# An antibody Fv against a GIY-YIG nuclease family protein

The binder covers a mixed surface on its target, a GIY-YIG nuclease family protein: strands that offer hydrophobic side chains and backbone groups, a helix bearing arginines, and loops near both ends of the chain. Every structure and every effect on binding described here comes from computational prediction, and none is measured.

Target sequence: MKSTAQDTNINPSKYHFVYILQCRDGSFYTGYAVNIEHRLREHQRGRGSKYVRSRLPVKLVYYEVYTSKESAMSREAEIKKMPRKKKEELIKNSGVRSQNSE

Starting binder: VH: EVQLVQSGAEVKKPGESLKISCKGSGYNLNHAFIGWVRQMPGKGLEWMGYILIPFSDTRYSEKFKVQVTISADKSISTAYLQWSSLKASDTAMYYCARIMLFLGLTDDADVWGQGTLVTVSS VL: DIVMTQTPLSLSVTPGQPASISCRSSQSLVDSYGDTLLHWYLQKPGQSPQLLIYEVSNRFSGVPDRFSGSGSGTDFTLKISRVEAEDVGVYYCMQSLQWPYTFGQGTKVEIK

Here is the predicted structure of the unmutated complex.
């Protein structure tokens, strides 16, 4: 079952993702990945960061896509420094989550 | 609420140009993959192409690569589908949709535009 | 391109009765992570398509539990345990394993 077309929906090797997880306790975790689907499954299975592992389950609530690793990692650092209110504004305006969920 | 709002129905003649739009309402397209889907009268659905808006990074289905141009204006959260010279065979309903990358890993809404009917006849 | 073949192309169903729709792909839809990228959409009359089932068997948010999906590799099935009037429309399977994403021809479900 090894096909030359092993990529998922979008060519993931071209893109660099910065993401925010919402943890069970409501806290946010910011990360970087190329294969974000794989990375999130690692988190959910308890093989991710120690921060996330102690706060499962998690949900992906925000992401940004870049074509440059350097740009994505710079943005990750910027988001990590943001106060919670600013992160909530990012999440609210992204369309990653349902607008009417509560 | 998160919506994709498309421009209104069009009636055109063969050879005319056309640009239809898909605007995010309550939704920032700046990190979204927006795809276009064609549905010819009485027929099924066909993906035409997509765009990653901040970079104008596009990918077409080979069938549509020469026939249309997909573009975007990130400053107004809008994607476009454009023909330089319409044919009668371009008569169809055209949908835009947010491509859902991480099904099962997010609470994202399934978001489709309402459709734009394009009629091309002499 | 991956060809998706649906059968039947049309169903006429008495309300409350089950319905079953088959989808066959021209190649395996299993990706390198072991996930099967087969999805089901419903297009109700006059509406945009809406996601029902993702990755074979997972109901999307808000989808009633009378909808279920099954299958593996190249053969997939959507079942509606008891068809209701609101279930009328055209059902499409779709693969997202490789670009271009492709739909089946659609199965029109009507109430008789």
């Amino acid at each position: 079952m090894k096909s030359t077309a092993q990529d998922t929906n979008i060519n993931p090797s071209k893109y660099h993702f910065v993401y925010i997880l919402q943890c069970r306790d409501g806290s946010f975790y910011t990360g970087y990945a190329v294969n974000i689907e794989h990375r999130l499954r690692e988190h959910q299975r308890g093989r991710g960061s120690k921060y996330v592992r102690s706060r499962l389950p998690v949900k992906l609530v925000y992401y940004e896509v870049y074509t440059s690793k350097e740009s994505a990692m710079s943005r990750e650092a910027e988001i990590k420094k943001m106060p919670r209110k600013k992160k909530e504004e990012l999440i609210k305006n992204s369309g990653v989550r349902s607008q009417n969920s509560e | 609420e998160v919506q994709l709002v498309q421009s209104g129905a069009e009636v055109k003649k063969p050879g005319e140009s056309l640009k239809i739009s898909c605007k995010g309402s309550g939704y920032n397209l700046n990190h979204a993959f927006i795809g276009w889907v064609r549905q010819m009268p009485g027929k099924g659905l066909e993906w035409m192409g997509y765009i990653l808006i901040p970079f104008s990074d596009t990918r077409y289905s080979e069938k549509f690569k020469v026939q249309v141009t997909i573009s975007a204006d990130k400053s107004i959260s809008t994607a476009y589908l454009q023909w330089s010279s319409l044919k009668a065979s371009d008569t169809a309903m055209y949908y835009c949709a947010r491509i859902m990358l991480f099904l099962g890993l997010t609470d994202d809404a399934d978001v489709w535009g309402q459709g734009t009917l394009v009629t091309v006849s002499s | 391109d991956i060809v998706m073949t649906q059968t039947p192309l049309s169903l006429s169903v008495t309300p409350g009765q089950p319905a079953s729709i088959s989808c066959r792909s021209s190649q395996s839809l299993v990706d390198s992570y072991g996930d099967t990228l087969l999805h089901w959409y419903l297009q109700k009359p006059g509406q945009s398509p809406q996601l029902l089932i993702y990755e074979v068997s997972n109901r999307f948010s808000g989808v009633p539990d009378r909808f279920s999906g099954s299958g593996s590799g190249t053969d997939f099935t959507l079942k509606i345990s008891r068809v209701e009037a609101e279930d009328v429309g055209v059902y499409y399977c779709m693969q997202s394993l490789q670009w271009p994403y492709t739909f089946g021809q659609g199965t029109k479900v009507e109430i008789k």

Binder residues are marked HC for the heavy chain or LC for the light chain. Numbering runs sequentially along each chain and follows no antibody scheme.

## CDR-H2 and CDR-H1

With HC phenylalanine 55 to tyrosine, the binder is predicted to perform like the starting design, which remains the running best. In CDR-H2, the phenylalanine rests against target Val65, Tyr66 and Thr67. Tyrosine still lies against the latter two and hydrogen-bonds to the backbone of target Val65, while LC Tyr101 loses its hold on target Asn9. The gain and the loss may offset each other.

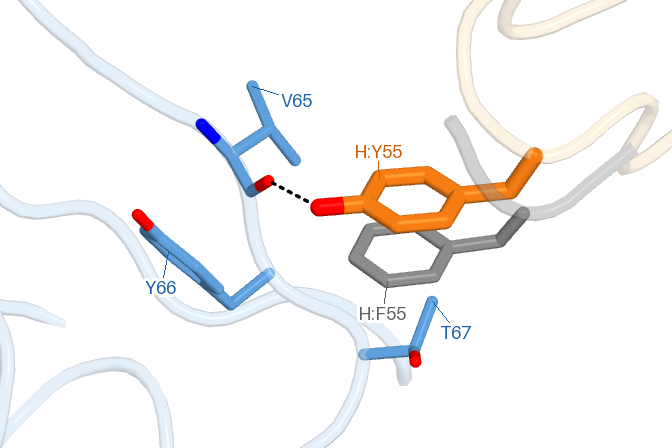
HC phenylalanine 55 to tyrosine, with the old side chain in gray, the new one in orange, and target Val65, Tyr66 and Thr67 in blue. Each close-up shows one of several predicted models, with close polar atoms joined by dashes; some don't hold up in repeat predictions, and the text doesn't count them.

Changing HC aspartate 57 to tryptophan sharply lowers predicted affinity. This CDR-H2 aspartate forms a salt bridge with target Lys14 and both hydrogen-bonds to and leans on target Tyr15. The variant cannot be placed reliably, so its contacts are unknown. A likely explanation is that a bulky, neutral ring cannot stand in for a small acid paired with a lysine.

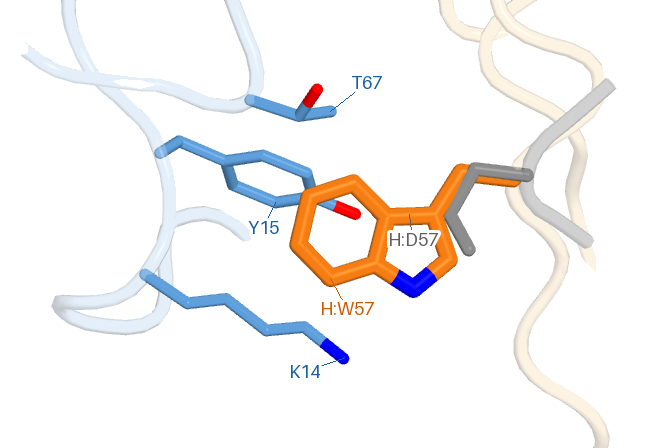
HC aspartate 57 to tryptophan, with target Lys14, Tyr15 and Thr67.

With HC asparagine 28 to threonine in place, the binder is expected to bind about as well as before. The CDR-H1 asparagine only grazes target Asn93 and Ser94, and threonine similarly brushes target Ser94 and Gly95. HC Asp107 stops packing against target Lys59. Either small polar residue seems adequate at this rim position.

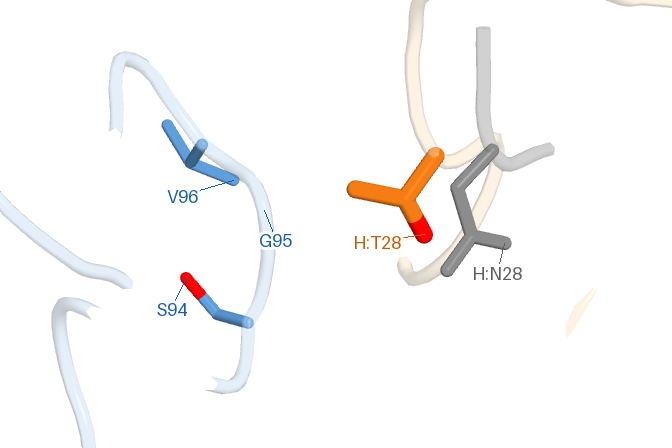
HC asparagine 28 to threonine near target Ser94, Gly95 and Val96, with the old binder overlaid on the new pose.

## The light-chain periphery

The variant carrying LC glutamine 98 to lysine has a computed affinity similar to that of the running best. Neither residue at this CDR-L3 position keeps a steady contact with the target, so the added charge apparently finds no partner. The salt bridge from LC Glu55 to target Arg41 disappears without evident cost.

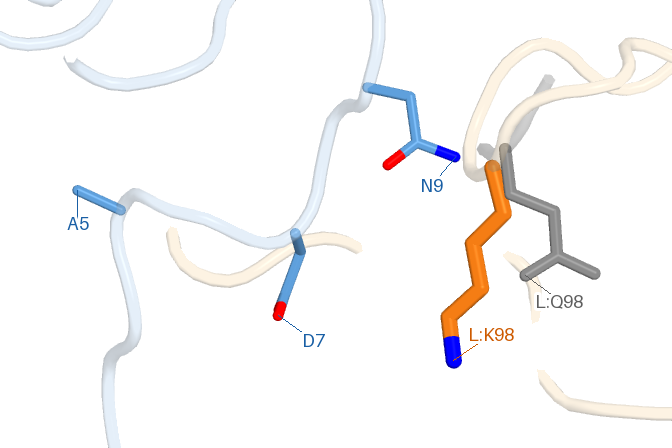
LC glutamine 98 to lysine, with target Ala5, Asp7 and Asn9.

After LC valine 30 to tyrosine, modelled binding moves neither up nor down. The CDR-L1 valine has no lasting contact with the target, and the larger ring gains none. Elsewhere, the packing of HC Asp107 against target Lys59 is lost.

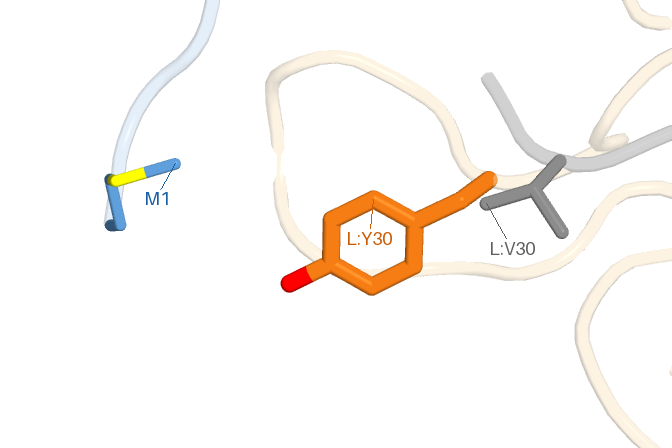
LC valine 30 to tyrosine, with target Met1.

With LC serine 28 to valine, also in CDR-L1, the binder is predicted to match the running best. Neither side chain engages the target consistently. LC Tyr33 gains contact with target Arg41, and HC Asp107 no longer packs against target Lys59. LC Glu55 loses both its salt bridge to target Arg41 and its proximity to the like-charged target Glu37, changes that may balance. No replacement so far is carried forward.

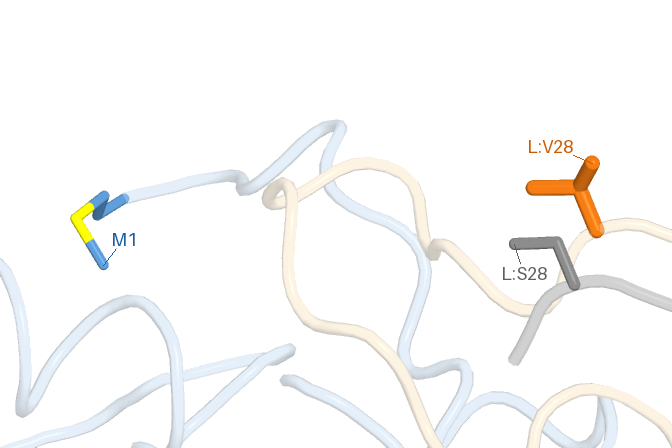
LC serine 28 to valine, with target Met1.

## CDR-H3 and CDR-H2 along the strands

Introducing HC threonine 106 to asparagine raises predicted affinity, and this variant becomes the running best. In CDR-H3, threonine makes only glancing contact with target Leu60 and Val96. Asparagine hydrogen-bonds to the backbone of both and packs against the valine. Its amide reaches farther than the threonine hydroxyl, which probably lets it link these two stretches of the target. Nearby, HC Leu101 gains packing with target Ile36, and HC Asp108 with target Arg97.

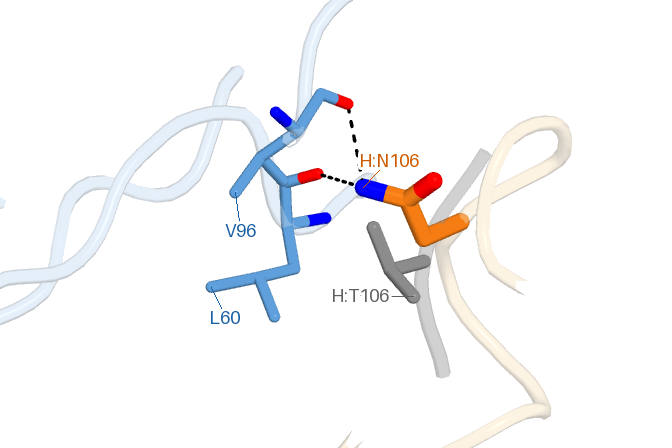
HC threonine 106 to asparagine, with target Leu60 and Val96.

With HC phenylalanine 55 to tyrosine added on this background, the binder is expected to bind better, and the replacement is kept. As before, the ring stays against target Tyr66 and Thr67 and trades packing on target Val65 for a hydrogen bond to its backbone. This time CDR-H3 also gains contacts: HC Leu101 with target Asn11, HC Phe102 with target Glu37, and a hydrogen bond from HC Asp108 to target Ser98. Since the same local change was neutral earlier, the benefit seems to depend on the surrounding interface.

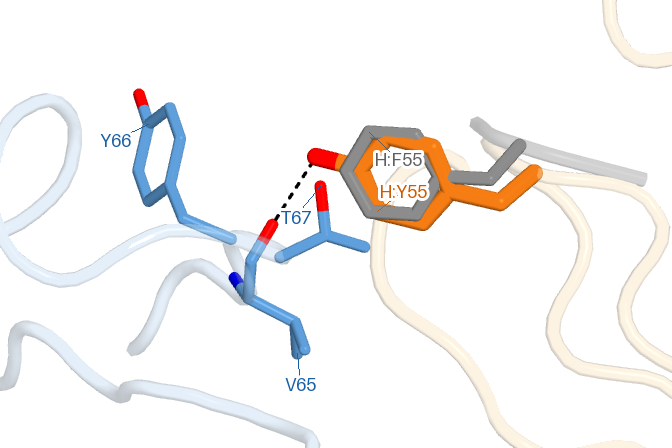
HC phenylalanine 55 to tyrosine, with target Val65, Tyr66 and Thr67.

The variant with HC proline 54 to lysine has higher computed affinity and takes over as the running best. The CDR-H2 proline makes no stable target contact, whereas lysine hydrogen-bonds to the backbone of target Val65. HC Tyr55 gives up its own bond to that backbone, and HC Leu101 leaves target Asn11. Lysine may be the better-placed donor, or removing proline may relax the loop; this variant does not separate the two.

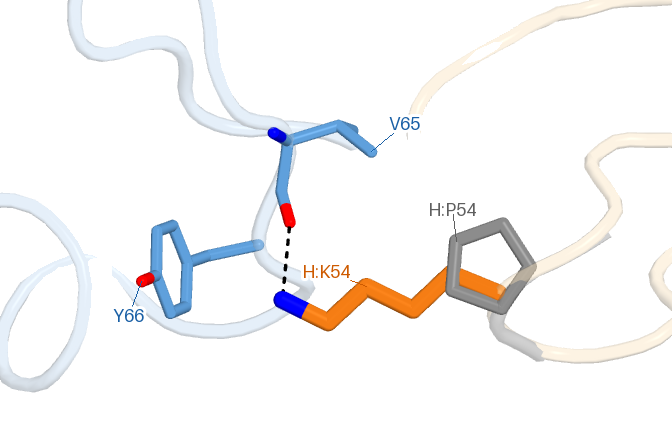
HC proline 54 to lysine, with target Val65 and Tyr66.

## The light chain at the helix and N-terminal loop

Following LC glutamate 55 to aspartate, modelled binding stays level, and the running best is unchanged. The shorter CDR-L2 acid keeps the salt bridge with target Arg41 but no longer packs against it. LC Asp31 and LC Asp35 lose their bridges to that arginine, and HC Asn106 loses its bond to target Leu60. New contacts from LC Gln98 and LC Trp99 to target Thr8 may compensate.

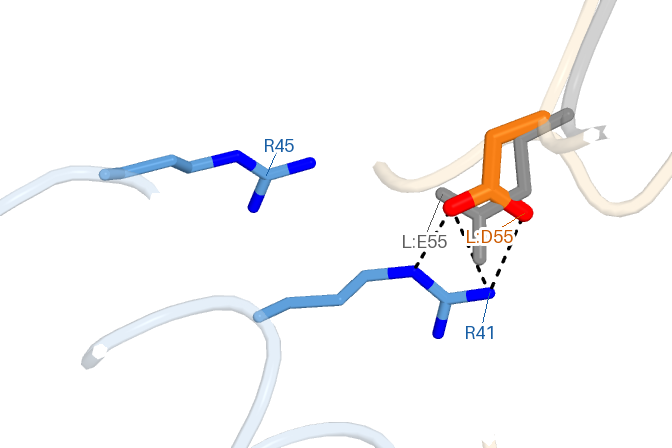
LC glutamate 55 to aspartate, with target Arg41 and Arg45.

With LC tyrosine 101 to leucine, the binder is predicted to perform like the running best. The CDR-L3 tyrosine lies against target Asn9, which leucine scarcely reaches, and LC Asp31 loses its salt bridge to target Arg41. The ring's contact with this polar loop appears to contribute little.

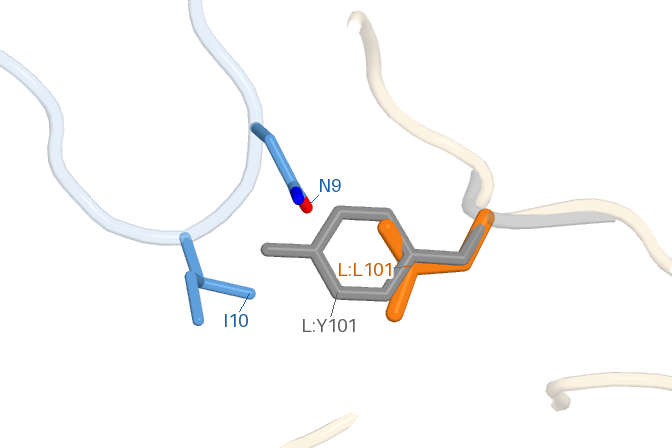
LC tyrosine 101 to leucine, with target Asn9 and Ile10.

Changing LC tyrosine 33 to asparagine preserves predicted affinity. In CDR-L1, tyrosine hydrogen-bonds to target Asn35 and rests on target His38, while asparagine directs both kinds of contact to the histidine. One polar contact seems to substitute for another. HC Tyr55 also gains a bond to the backbone of target Thr67, and HC Leu101 meets target Asn11, with no net benefit.

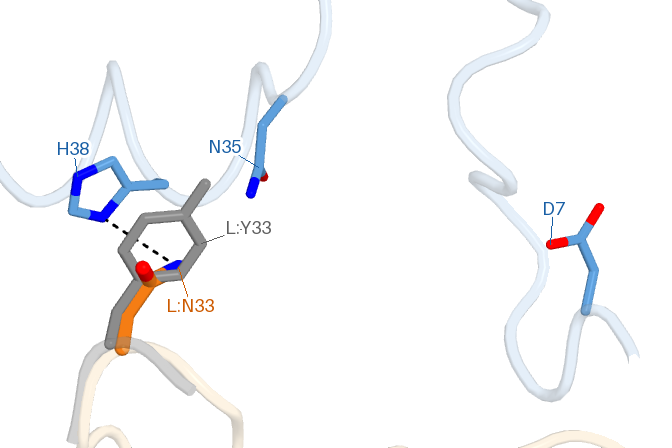
LC tyrosine 33 to asparagine, with target Asp7, Asn35 and His38.

## CDR-H1, CDR-L1 and CDR-H2

With HC alanine 32 to leucine in place, the binder is expected to bind worse. The CDR-H1 alanine just skims target Tyr63, whereas leucine presses against target Tyr63, Gly95 and Val96. Other contacts are lost: HC Met100 with target Tyr63, HC Val2 with target Gly95, and HC Leu101 with target Ile36. HC Leu101 instead meets target Glu37, and HC Phe102 gains target Ile36 and Leu60. The larger side chain probably wins its contacts by displacing neighbors that already fit well.

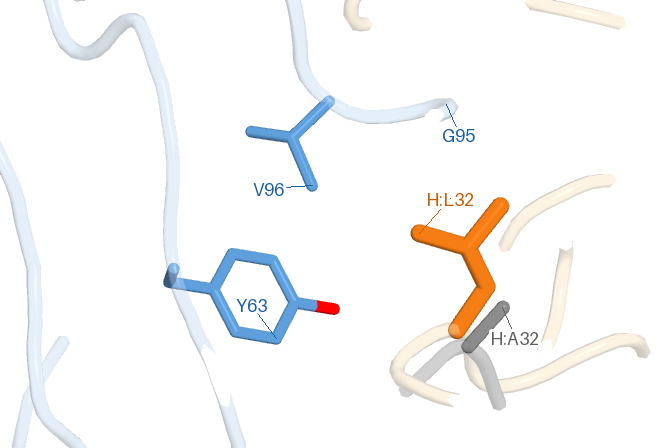
HC alanine 32 to leucine, with target Tyr63, Gly95 and Val96.

The variant with LC serine 32 to lysine is similar to the running best in computed affinity. The CDR-L1 serine hydrogen-bonds to target Asp7, but lysine forms no persistent contact despite its complementary charge. HC Phe102 also loses contact with target Glu37. The serine's bond appears dispensable.

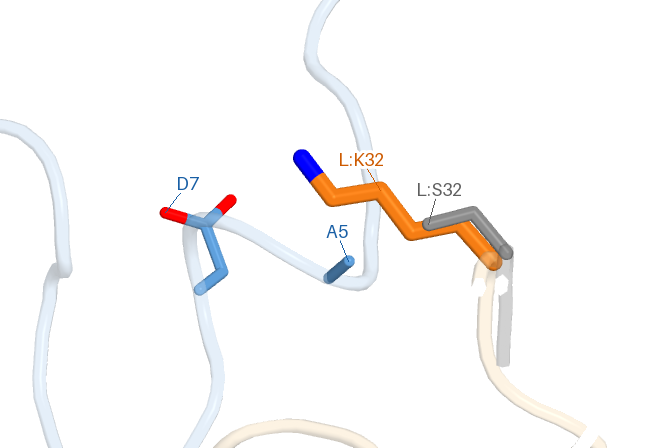
LC serine 32 to lysine, with target Ala5 and Asp7.

After HC histidine 31 to leucine, modelled binding moves steeply downward. The CDR-H1 histidine packs against target Glu64 and Val65 and hydrogen-bonds to the backbone of that valine. Leucine keeps the bond from its own backbone to target Tyr63 and lies against target Tyr63 and Glu64, but its side chain cannot hydrogen-bond. HC Tyr27 also leaves target Ser94 and Gly95, and HC Arg98 loses its bond to the glycine's backbone. New contacts from HC Asn28 to target Ser94 and from LC Gln98 to target Thr8 do not make up for this, suggesting that histidine anchors its loop.

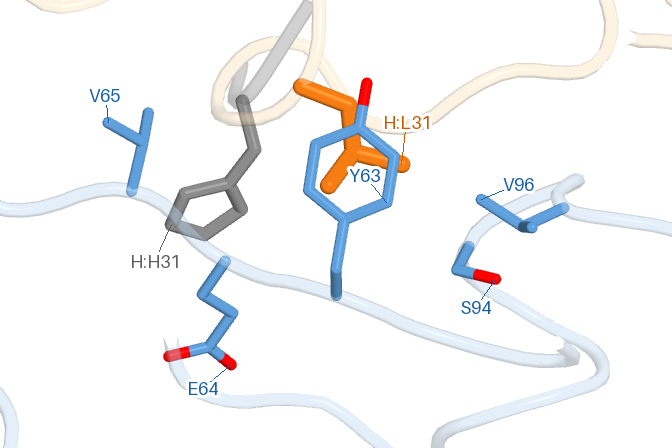
HC histidine 31 to leucine, with target Tyr63, Glu64, Val65, Ser94 and Val96.

With HC tyrosine 55 to histidine, the binder is predicted to perform on a par with the running best, so tyrosine stays. The smaller ring keeps contact with target Thr67 and loses target Tyr66. Meanwhile, HC Arg59 bonds to the backbone of target Asp7, and LC Gln98 and LC Trp99 engage target Thr8. These gains may compensate, or the identity of the ring may matter little once HC Lys54 holds target Val65.

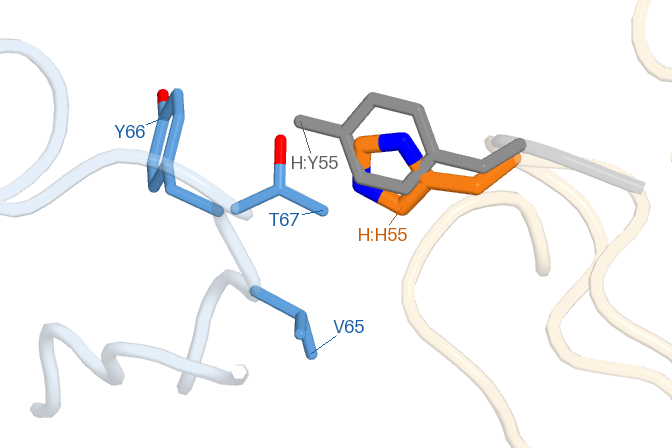
HC tyrosine 55 to histidine, with target Val65, Tyr66 and Thr67.

## The whole interface

The best design overall combines HC threonine 106 to asparagine, HC phenylalanine 55 to tyrosine and HC proline 54 to lysine. It is predicted to bind far better than the start, and its interface is modelled with confidence.

Best design: VH: EVQLVQSGAEVKKPGESLKISCKGSGYNLNHAFIGWVRQMPGKGLEWMGYILIKYSDTRYSEKFKVQVTISADKSISTAYLQWSSLKASDTAMYYCARIMLFLGLNDDADVWGQGTLVTVSS VL: DIVMTQTPLSLSVTPGQPASISCRSSQSLVDSYGDTLLHWYLQKPGQSPQLLIYEVSNRFSGVPDRFSGSGSGTDFTLKISRVEAEDVGVYYCMQSLQWPYTFGQGTKVEIK

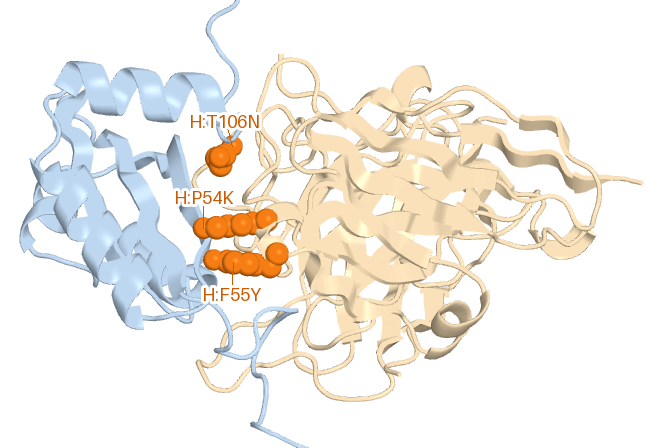
The whole final complex, with the target in pale blue, the binder in pale orange and the side chains that differ from the start as orange spheres.

The predictions favor heavy-chain side chains that hydrogen-bond to the target's backbone: HC His31 and HC Lys54 at target Val65, and HC Asn106 at target Leu60 and Val96. They also favor the small acid HC Asp57 beside target Lys14 and Tyr15. At HC position 55, tyrosine equals or beats phenylalanine depending on the background, and histidine does about as well alongside HC Lys54.

Around these polar contacts, HC Phe33, Tyr50, Leu52 and Leu101 cover the hydrophobic patch of target Ile10, Tyr15 and Phe17, while HC Phe102 and Leu105 meet target Leu40, although no variant tests these positions. Light-chain acids surround target Arg41, and none of the light-chain replacements tried appreciably shifts predicted binding. The predictions argue against a bulky neutral residue at HC position 57, a purely hydrophobic one at HC position 31, and added bulk at HC position 32.